# Fitting a nanobody to ribosomal protein bS6

A tryptophan sits on the β-sheet of this target, offering a broad aromatic surface among nonpolar and charged neighbors. The target is small ribosomal subunit protein bS6 from Candidatus Cloacimonadota, and the binder is a nanobody.

Target sequence: MENKTERNAMKKFYESMIIIKPLSEEETNQTIETVKNFLTEREAEIDNVNVWGLRRLAYEIEKQADGYYVILYFTLEPNHIKALENFYRLNENIIRFNVIKKDKK

Starting nanobody: QVQLQESGGGLVQPGGSLRLSCAASGFTGSFATMGWFRQAPGKEREFVAASVGGGLLTNYADSVKGRFTISTDNAKNTVYLQMNSLNSGDTAVYYCAAAVSFIEGLDARGNYDYWGQGTQVTVSS

Predicted structure:
């Protein structure tokens, strides 16, 4: 029993920035919740969600001059990262993203 | 163990250009934030530019906007600073800085985890 519960040692710490296109507050919150659900369904532990809010993009992305920035902090097994990135890529409301693997917690 | 190494400094005439590079070693992940600060003799180290999330968000000090451009090569853990239209006020030691996490106060030195040794930029006359 105790040796199998140590699968937590395989989880890594991640920080992820997503940029959501300008939408209503309700649609923006829905997009954030969808990402949180994707993570928790894969047994991620979400440490924090930091909303930076609407900001001018460094350059225009997909005809948007502004983006809504959200930073998610979580632990997740590394084998789910490609699925997360694909999930981001397929979401119409997420125009850019970055996932940073942390060496230390 | 983490080391940041700047390069590309030197002597340049007013109106000229330089490109600074900063490469990280001893770090197996990616830095969420990389930036540049500078320090002229007798002055405090001041913010120049920062890149968050490999360029998803950039910020510049007012004194360099339109003249300096920060960019990154994420595959190499390297940040660059293209400096154009240089003037005597740009003379300083330029320092590379990096943070493991995404940070909001990009101009606050205390938010950065690692610092390079600096490279001298001198704009003569």
């Amino acid at each position: 029993m105790e040796n199998k519960t140590e699968r937590n040692a395989m989880k890594k710490f991640y920080e992820s920035m997503i940029i959501i296109k300008p939408l209503s507050e309700e649609e923006t919150n829905q997009t954030i919740e969808t990402v949180k659900n994707f993570l928790t369904e894969r047994e991620a532990e979400i440490d924090n969600v930091n909303v930076w809010g609407l900001r001018r993009l460094a350059y225009e992305i997909e005809k948007q001059a502004d983006g809504y920035y959200v930073i998610l902090y979580f632990t997740l097994e590394p084998n789910h990262i490609k699925a997360l990135e694909n999930f981001y890529r397929l979401n119409e409301n997420i125009i850019r993203f970055n996932v940073i693997k942390k060496d230390k917690k | 163990q983490v080391q940041l190494q700047e390069s590309g400094g030197g002597l340049v005439q007013p109106g000229g250009s330089l490109r600074l590079s900063c490469a990280a070693s001893g770090f197996t992940g990616s830095f969420a934030t990389m930036g540049w600060f500078r320090q002229a003799p007798g002055k405090e180290r001041e913010f120049v530019a920062a890149s968050v999330g490999g360029g998803l968000l950039t910020n510049y000090a007012d004194s360099v906007k339109g003249r300096f451009t920060i960019s990154t090569d994420n595959a190499k853990n390297t940040v660059y600073l293209q400096m154009n239209s240089l003037n005597s006020g740009d003379t300083a030691v330029y320092y590379c800085a990096a943070a493991v996490s995404f940070i909001e106060g990009l101009d606050a030195r205390g938010n950065y985890d690692y610092w390079g040794q600096g490279t001298q930029v001198t704009v003569s006359s």

Residues are numbered sequentially along each chain, not by an antibody scheme. Every structure and every shift in binding described here came from computation, not experiment. Each trial altered the best design so far, called the reference.

## CDR2 and the target's loop

The first trial combined L56P in CDR2 with V100T, I103V and A108R in CDR3. The binder's Leu56 lay against the target's Met17, Ile19, Arg96 and Phe97, with a backbone hydrogen bond to Tyr69. Its Val100 rested on target Lys102, its Ile103 grazed target Trp52, and its Ala108 had no steady partner.

Following these changes, the binder was predicted to bind more strongly, and it became the reference. Its Pro56 met target Ile19 and the loop residues Leu57, Tyr59 and Ile61, bonding backbone to backbone with Ala58. Its Thr100 hydrogen-bonded to target Lys102, although its Thr28 and Gly53 lost bonds elsewhere. Proline may have stiffened CDR2 in a useful shape, but no single change could be credited.

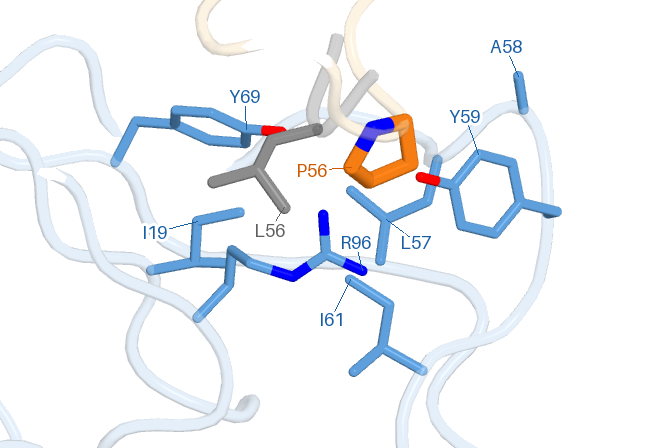
L56P, with the old binder overlaid on the new pose, near target Ile19, Leu57, Ala58, Tyr59 and Ile61 (old side chain gray, new orange, target residues blue). Dashes in these pictures mark polar contacts in a single prediction; a bond that most other predictions lack is treated as absent in the text.

Next came S30N, G55P, L57I and F102G. The binder's Ser30 and Gly55 made only glancing contacts, while its Leu57 leaned on target Trp52, Arg55 and Tyr69. Its Phe102 covered target Glu15, Ser16, Met17, Trp52, Ile71, Asn98 and Ile100. Predicted engagement waned sharply, and no reliable pose emerged. Removing so central a ring was a plausible cause, though not an isolated one.

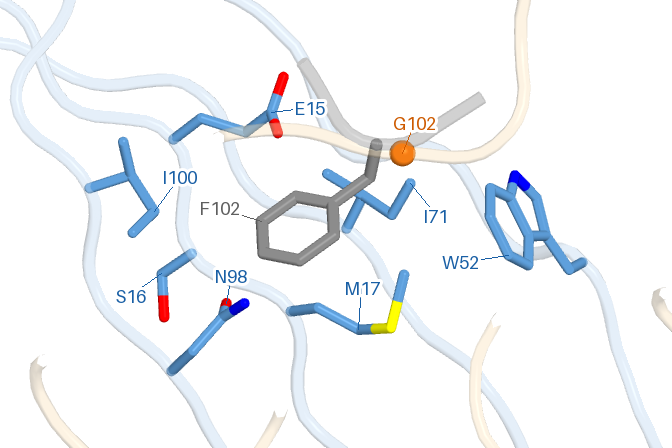
F102G beside target Glu15, Met17, Trp52, Ile71 and Ile100.

## Beside the target's Arg55

E104F replaced a CDR3 glutamate that lay against target Trp52 and formed a salt bridge with Arg55. The variant's computed affinity was far lower than the reference's. Phenylalanine touched both residues but could not pair with arginine's charge, suggesting that contact alone was insufficient here.

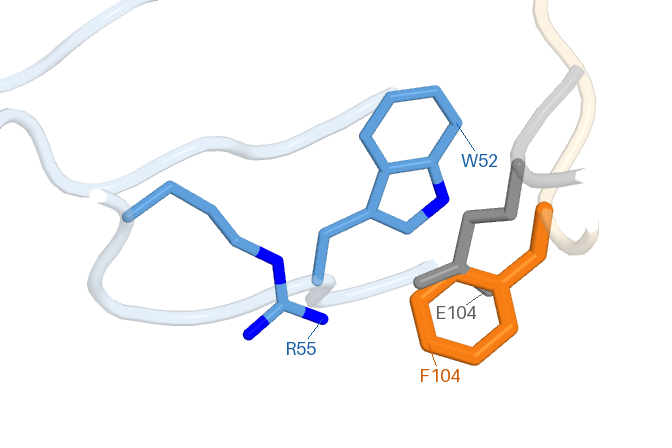
E104F with target Trp52 and Arg55.

The following trial paired P56L with E104P, altering both the proline at the target's loop and that same glutamate. With these installed, the design was predicted to be a much inferior binder. Its Leu56 regained the original contacts, while its Pro104 only brushed target Asn50 and Trp52. Losing the salt bridge probably contributed, so the cost of restoring leucine remained unknown.

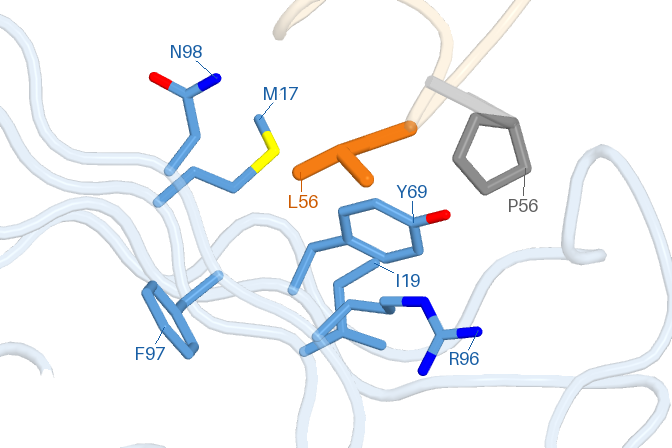
P56L, with the old binder overlaid on the new pose, near target Met17, Ile19, Tyr69, Arg96 and Phe97.

## Near the target's Asn98 and Ile100

A32I enlarged a CDR1 alanine that just reached target Ile100. Following this change, the binder was expected to bind far more weakly, and it could not be placed with confidence. A bulky, branched side chain may have been hard to accommodate there.

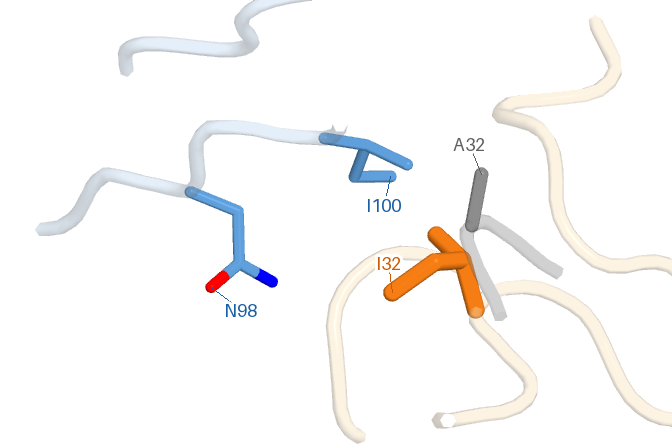
A32I near target Asn98 and Ile100.

G53L and S101Y were tried together. The binder's Gly53 skimmed target Met17 and Asn98, and its Ser101 hydrogen-bonded to target Glu15 and Lys102. Modelled engagement fell steeply, leaving no trustworthy pose. Both changes put large side chains where small ones had sat close to the target, so either might have caused crowding.

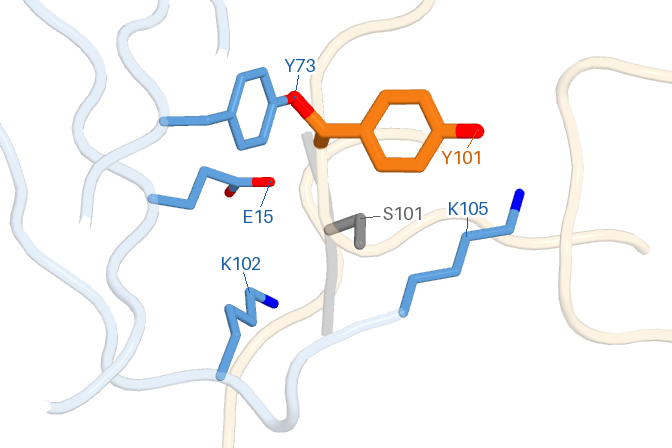
S101Y among target Glu15, Tyr73 and Lys102.

A32I then returned alongside F102N, replacing the alanine near target Ile100 and the ring spread across the sheet. Predicted affinity was much lower than the reference's. This time a pose emerged, with the binder's Ile32 against target Ile100. Its Asn102 hydrogen-bonded to target Glu15 and Asn98 but missed Ile71 and Ile100. Polar bonds may have been a poor exchange for nonpolar coverage, although A32I alone had already produced a large predicted loss.

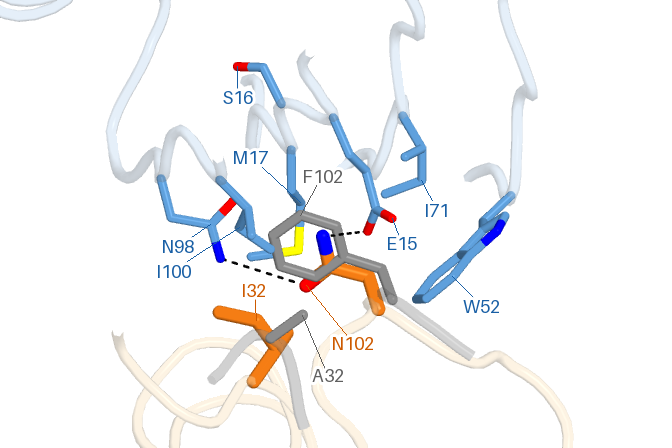
F102N and A32I with target Glu15, Met17, Trp52, Ile71, Asn98 and Ile100.

## The rim of the interface

T58V and G105D altered a CDR2 threonine that grazed target Ala58 and a CDR3 glycine with no lasting target contact. With both installed, the design was predicted to be a superior binder and became the reference. Its Val58 still only grazed Ala58, and its Asp105 found no steady partner, so the contacts did not explain the gain.

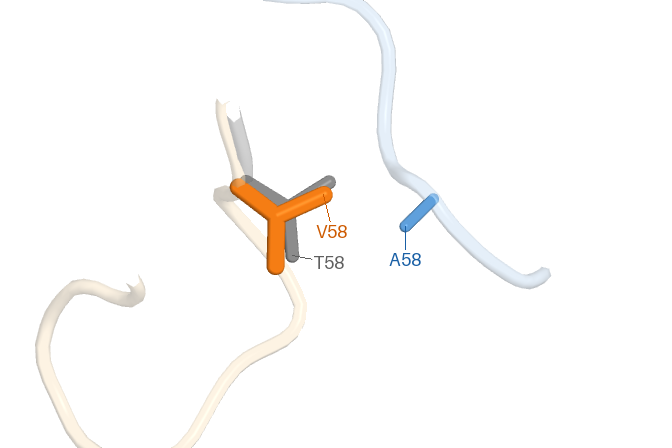
T58V beside target Ala58.

T33I changed a CDR1 threonine that had no consistent contact with the target. Following this change, the binder was predicted to bind more strongly, and it was carried forward as the reference. The isoleucine also stayed clear of the target. However, the binder's Gly53 regained its backbone hydrogen bond to target Asn98, while its Pro56 and Phe102 lost touch with target Ile19 and Ser16, respectively. The effect was probably indirect, perhaps through how the binder's loops settled.

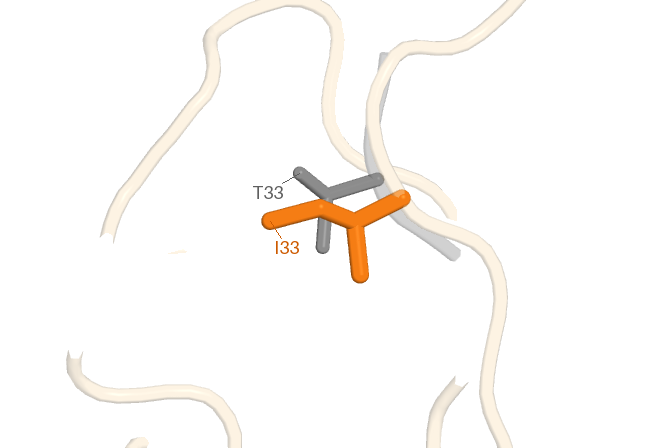
T33I, with no target residue close enough to be drawn.

## CDR3 across the sheet

Another trial combined S30L, T100I, S101D and V103S. The binder's Ser30 and Val103 lightly touched target Ile100 and Trp52, respectively. Its Thr100 backbone bonded to target Lys102, and its Ser101 bonded to both Glu15 and Lys102.

Computed engagement waned greatly. The binder's Ile100 kept the backbone bond, and its Leu30 and Ser103 remained marginal. Its Asp101 formed a salt bridge with target Lys102 but also brought negative charge close to Glu15. That repulsion was a likely contributor, since a neutral hydroxyl can partner either charge.

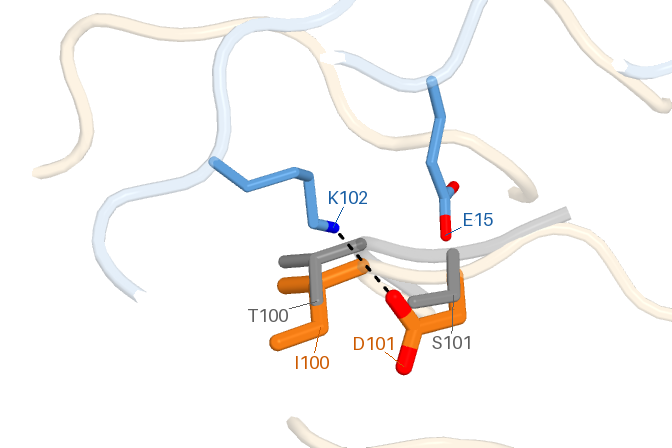
S101D and T100I with target Glu15 and Lys102.

L57I, T100S, F102Y and E104A followed. The binder's Leu57, Phe102 and Glu104 all met target Trp52, and its Thr100 backbone bonded to target Lys102. This variant's predicted affinity was far below the reference's, with no dependable pose. Three of the changes looked conservative, but alanine removed the charge that paired with target Arg55, which might alone have sufficed.

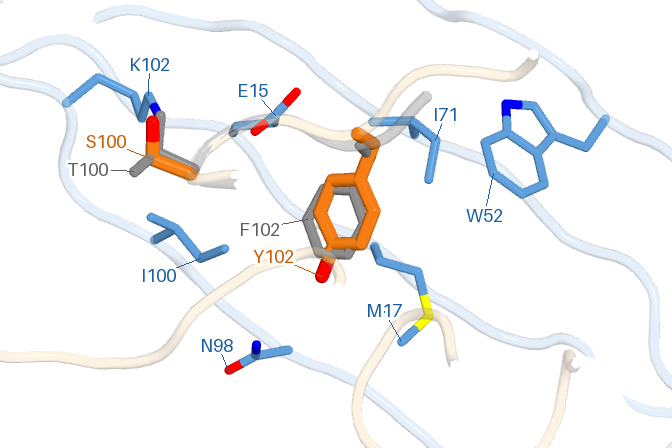
F102Y and T100S near target Glu15, Met17, Trp52, Ile71 and Lys102.

F102W by itself enlarged the binder's ring over target Met17, Trp52, Ile71 and Ile100. With it installed, the design was expected to be a much poorer binder. Yet tryptophan kept every partner, and added contact with target Ser16 and a backbone hydrogen bond to Tyr73. These contacts did not account for the loss, though the larger ring may have fitted with strain.

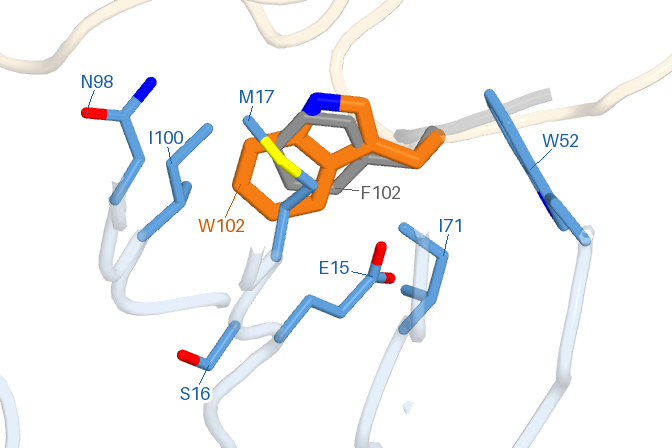
F102W among target Glu15, Ser16, Met17, Trp52, Ile71 and Ile100.

E104G removed the binder side chain that rested on target Trp52 and paired with Arg55. Following this change, modelled binding was far weaker. Glycine scarcely reached Trp52, and a new backbone bond from the binder's Phe102 to target Tyr73 did not compensate. Together with E104F, this pointed to the salt bridge as the likely requirement.

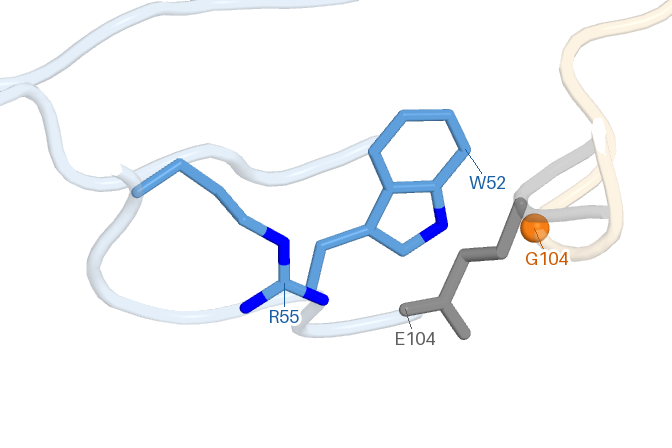
E104G with target Trp52 and Arg55.

S30D, P56R, F102H and E104L together replaced the binder's serine near target Ile100, its proline at the target's loop, its central ring and its salt-bridging glutamate. Predicted engagement dropped heavily, and no credible pose was found. With several anchors altered at once, their separate costs could not be distinguished.

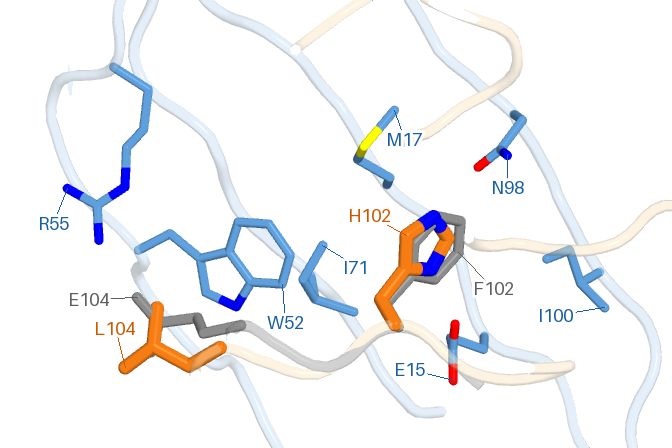
F102H and E104L near target Glu15, Met17, Trp52, Arg55 and Ile71.

## The glycines of CDR2

G54L changed a binder glycine whose backbone hydrogen-bonded to target Arg96. The variant's computed affinity was lower than the reference's. Leucine only brushed target Tyr59 and Arg96. The binder's Gly55 took over the Arg96 bond, while its Gly53 lost the bond to target Asn98. Glycine may have allowed a backbone shape that leucine disfavored.

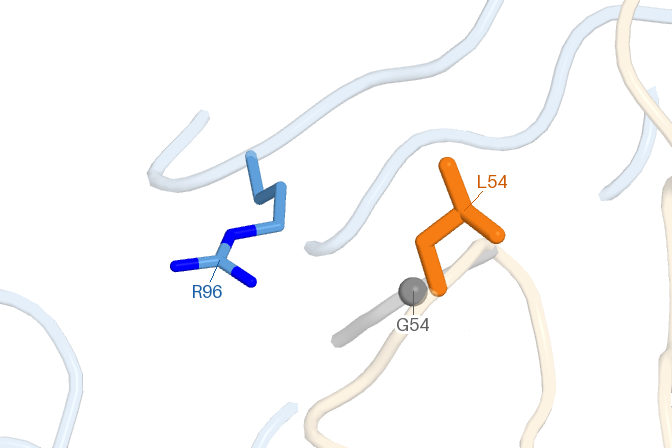
G54L beside target Arg96.

G53R, G55Q, L57M and F102D were also tried together. The binder's Gly53 bonded to target Asn98, its Gly55 skimmed target Tyr59 and Arg96, and its Leu57 and Phe102 both met target Trp52. With these installed, the design was predicted to be a far inferior binder, and its placement was uncertain. Crowding in CDR2 and an acid on a largely nonpolar patch beside target Glu15 were both plausible causes.

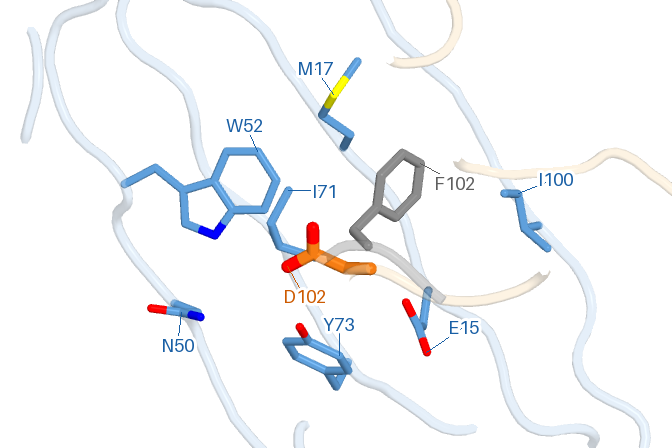
F102D, with the variant overlaid on the earlier design's pose, near target Glu15, Met17, Trp52 and Ile71.

## The whole interface

The best design was the reference that emerged from the T33I trial, carrying T33I, L56P, T58V, V100T, I103V, G105D and A108R. It was predicted to bind far better than the starting nanobody, with a confidently modelled interface.

Final nanobody: QVQLQESGGGLVQPGGSLRLSCAASGFTGSFAIMGWFRQAPGKEREFVAASVGGGPLVNYADSVKGRFTISTDNAKNTVYLQMNSLNSGDTAVYYCAAATSFVEDLDRRGNYDYWGQGTQVTVSS

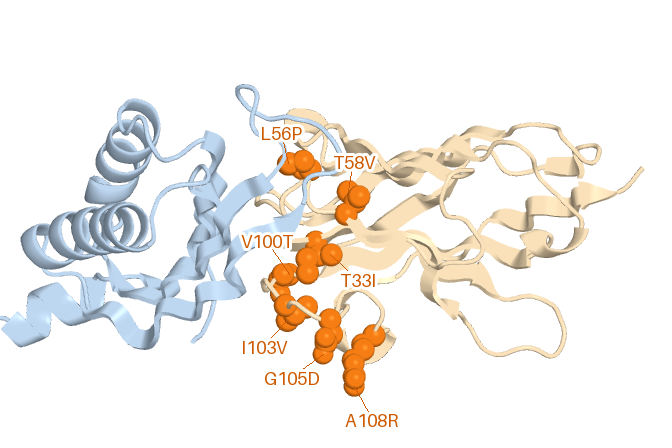
The final complex, with the target pale blue, the binder pale orange and the changed side chains as orange spheres.

For this target, the predictions favored surrounding its Trp52 with the binder's Val52, Leu57, Phe102 and Glu104. Binder position 102 suited phenylalanine, which also covered target Met17, Ile71 and Ile100, and even tryptophan was a poor substitute. Position 104 appeared to need a negative charge facing target Arg55, and position 101 a small, neutral hydroxyl between target Glu15 and Lys102.

In CDR2, the favored design kept Gly53 and Gly54 for backbone bonds to target Asn98 and Arg96. It also placed Pro56 against the target's loop, although that change was never tested alone. Isoleucine at binder position 33 helped without directly contacting the target.

The predictions argued against losing the Arg55 salt bridge, adding bulk at binder positions 32 or 54 and, more tentatively, placing an acid beside target Glu15.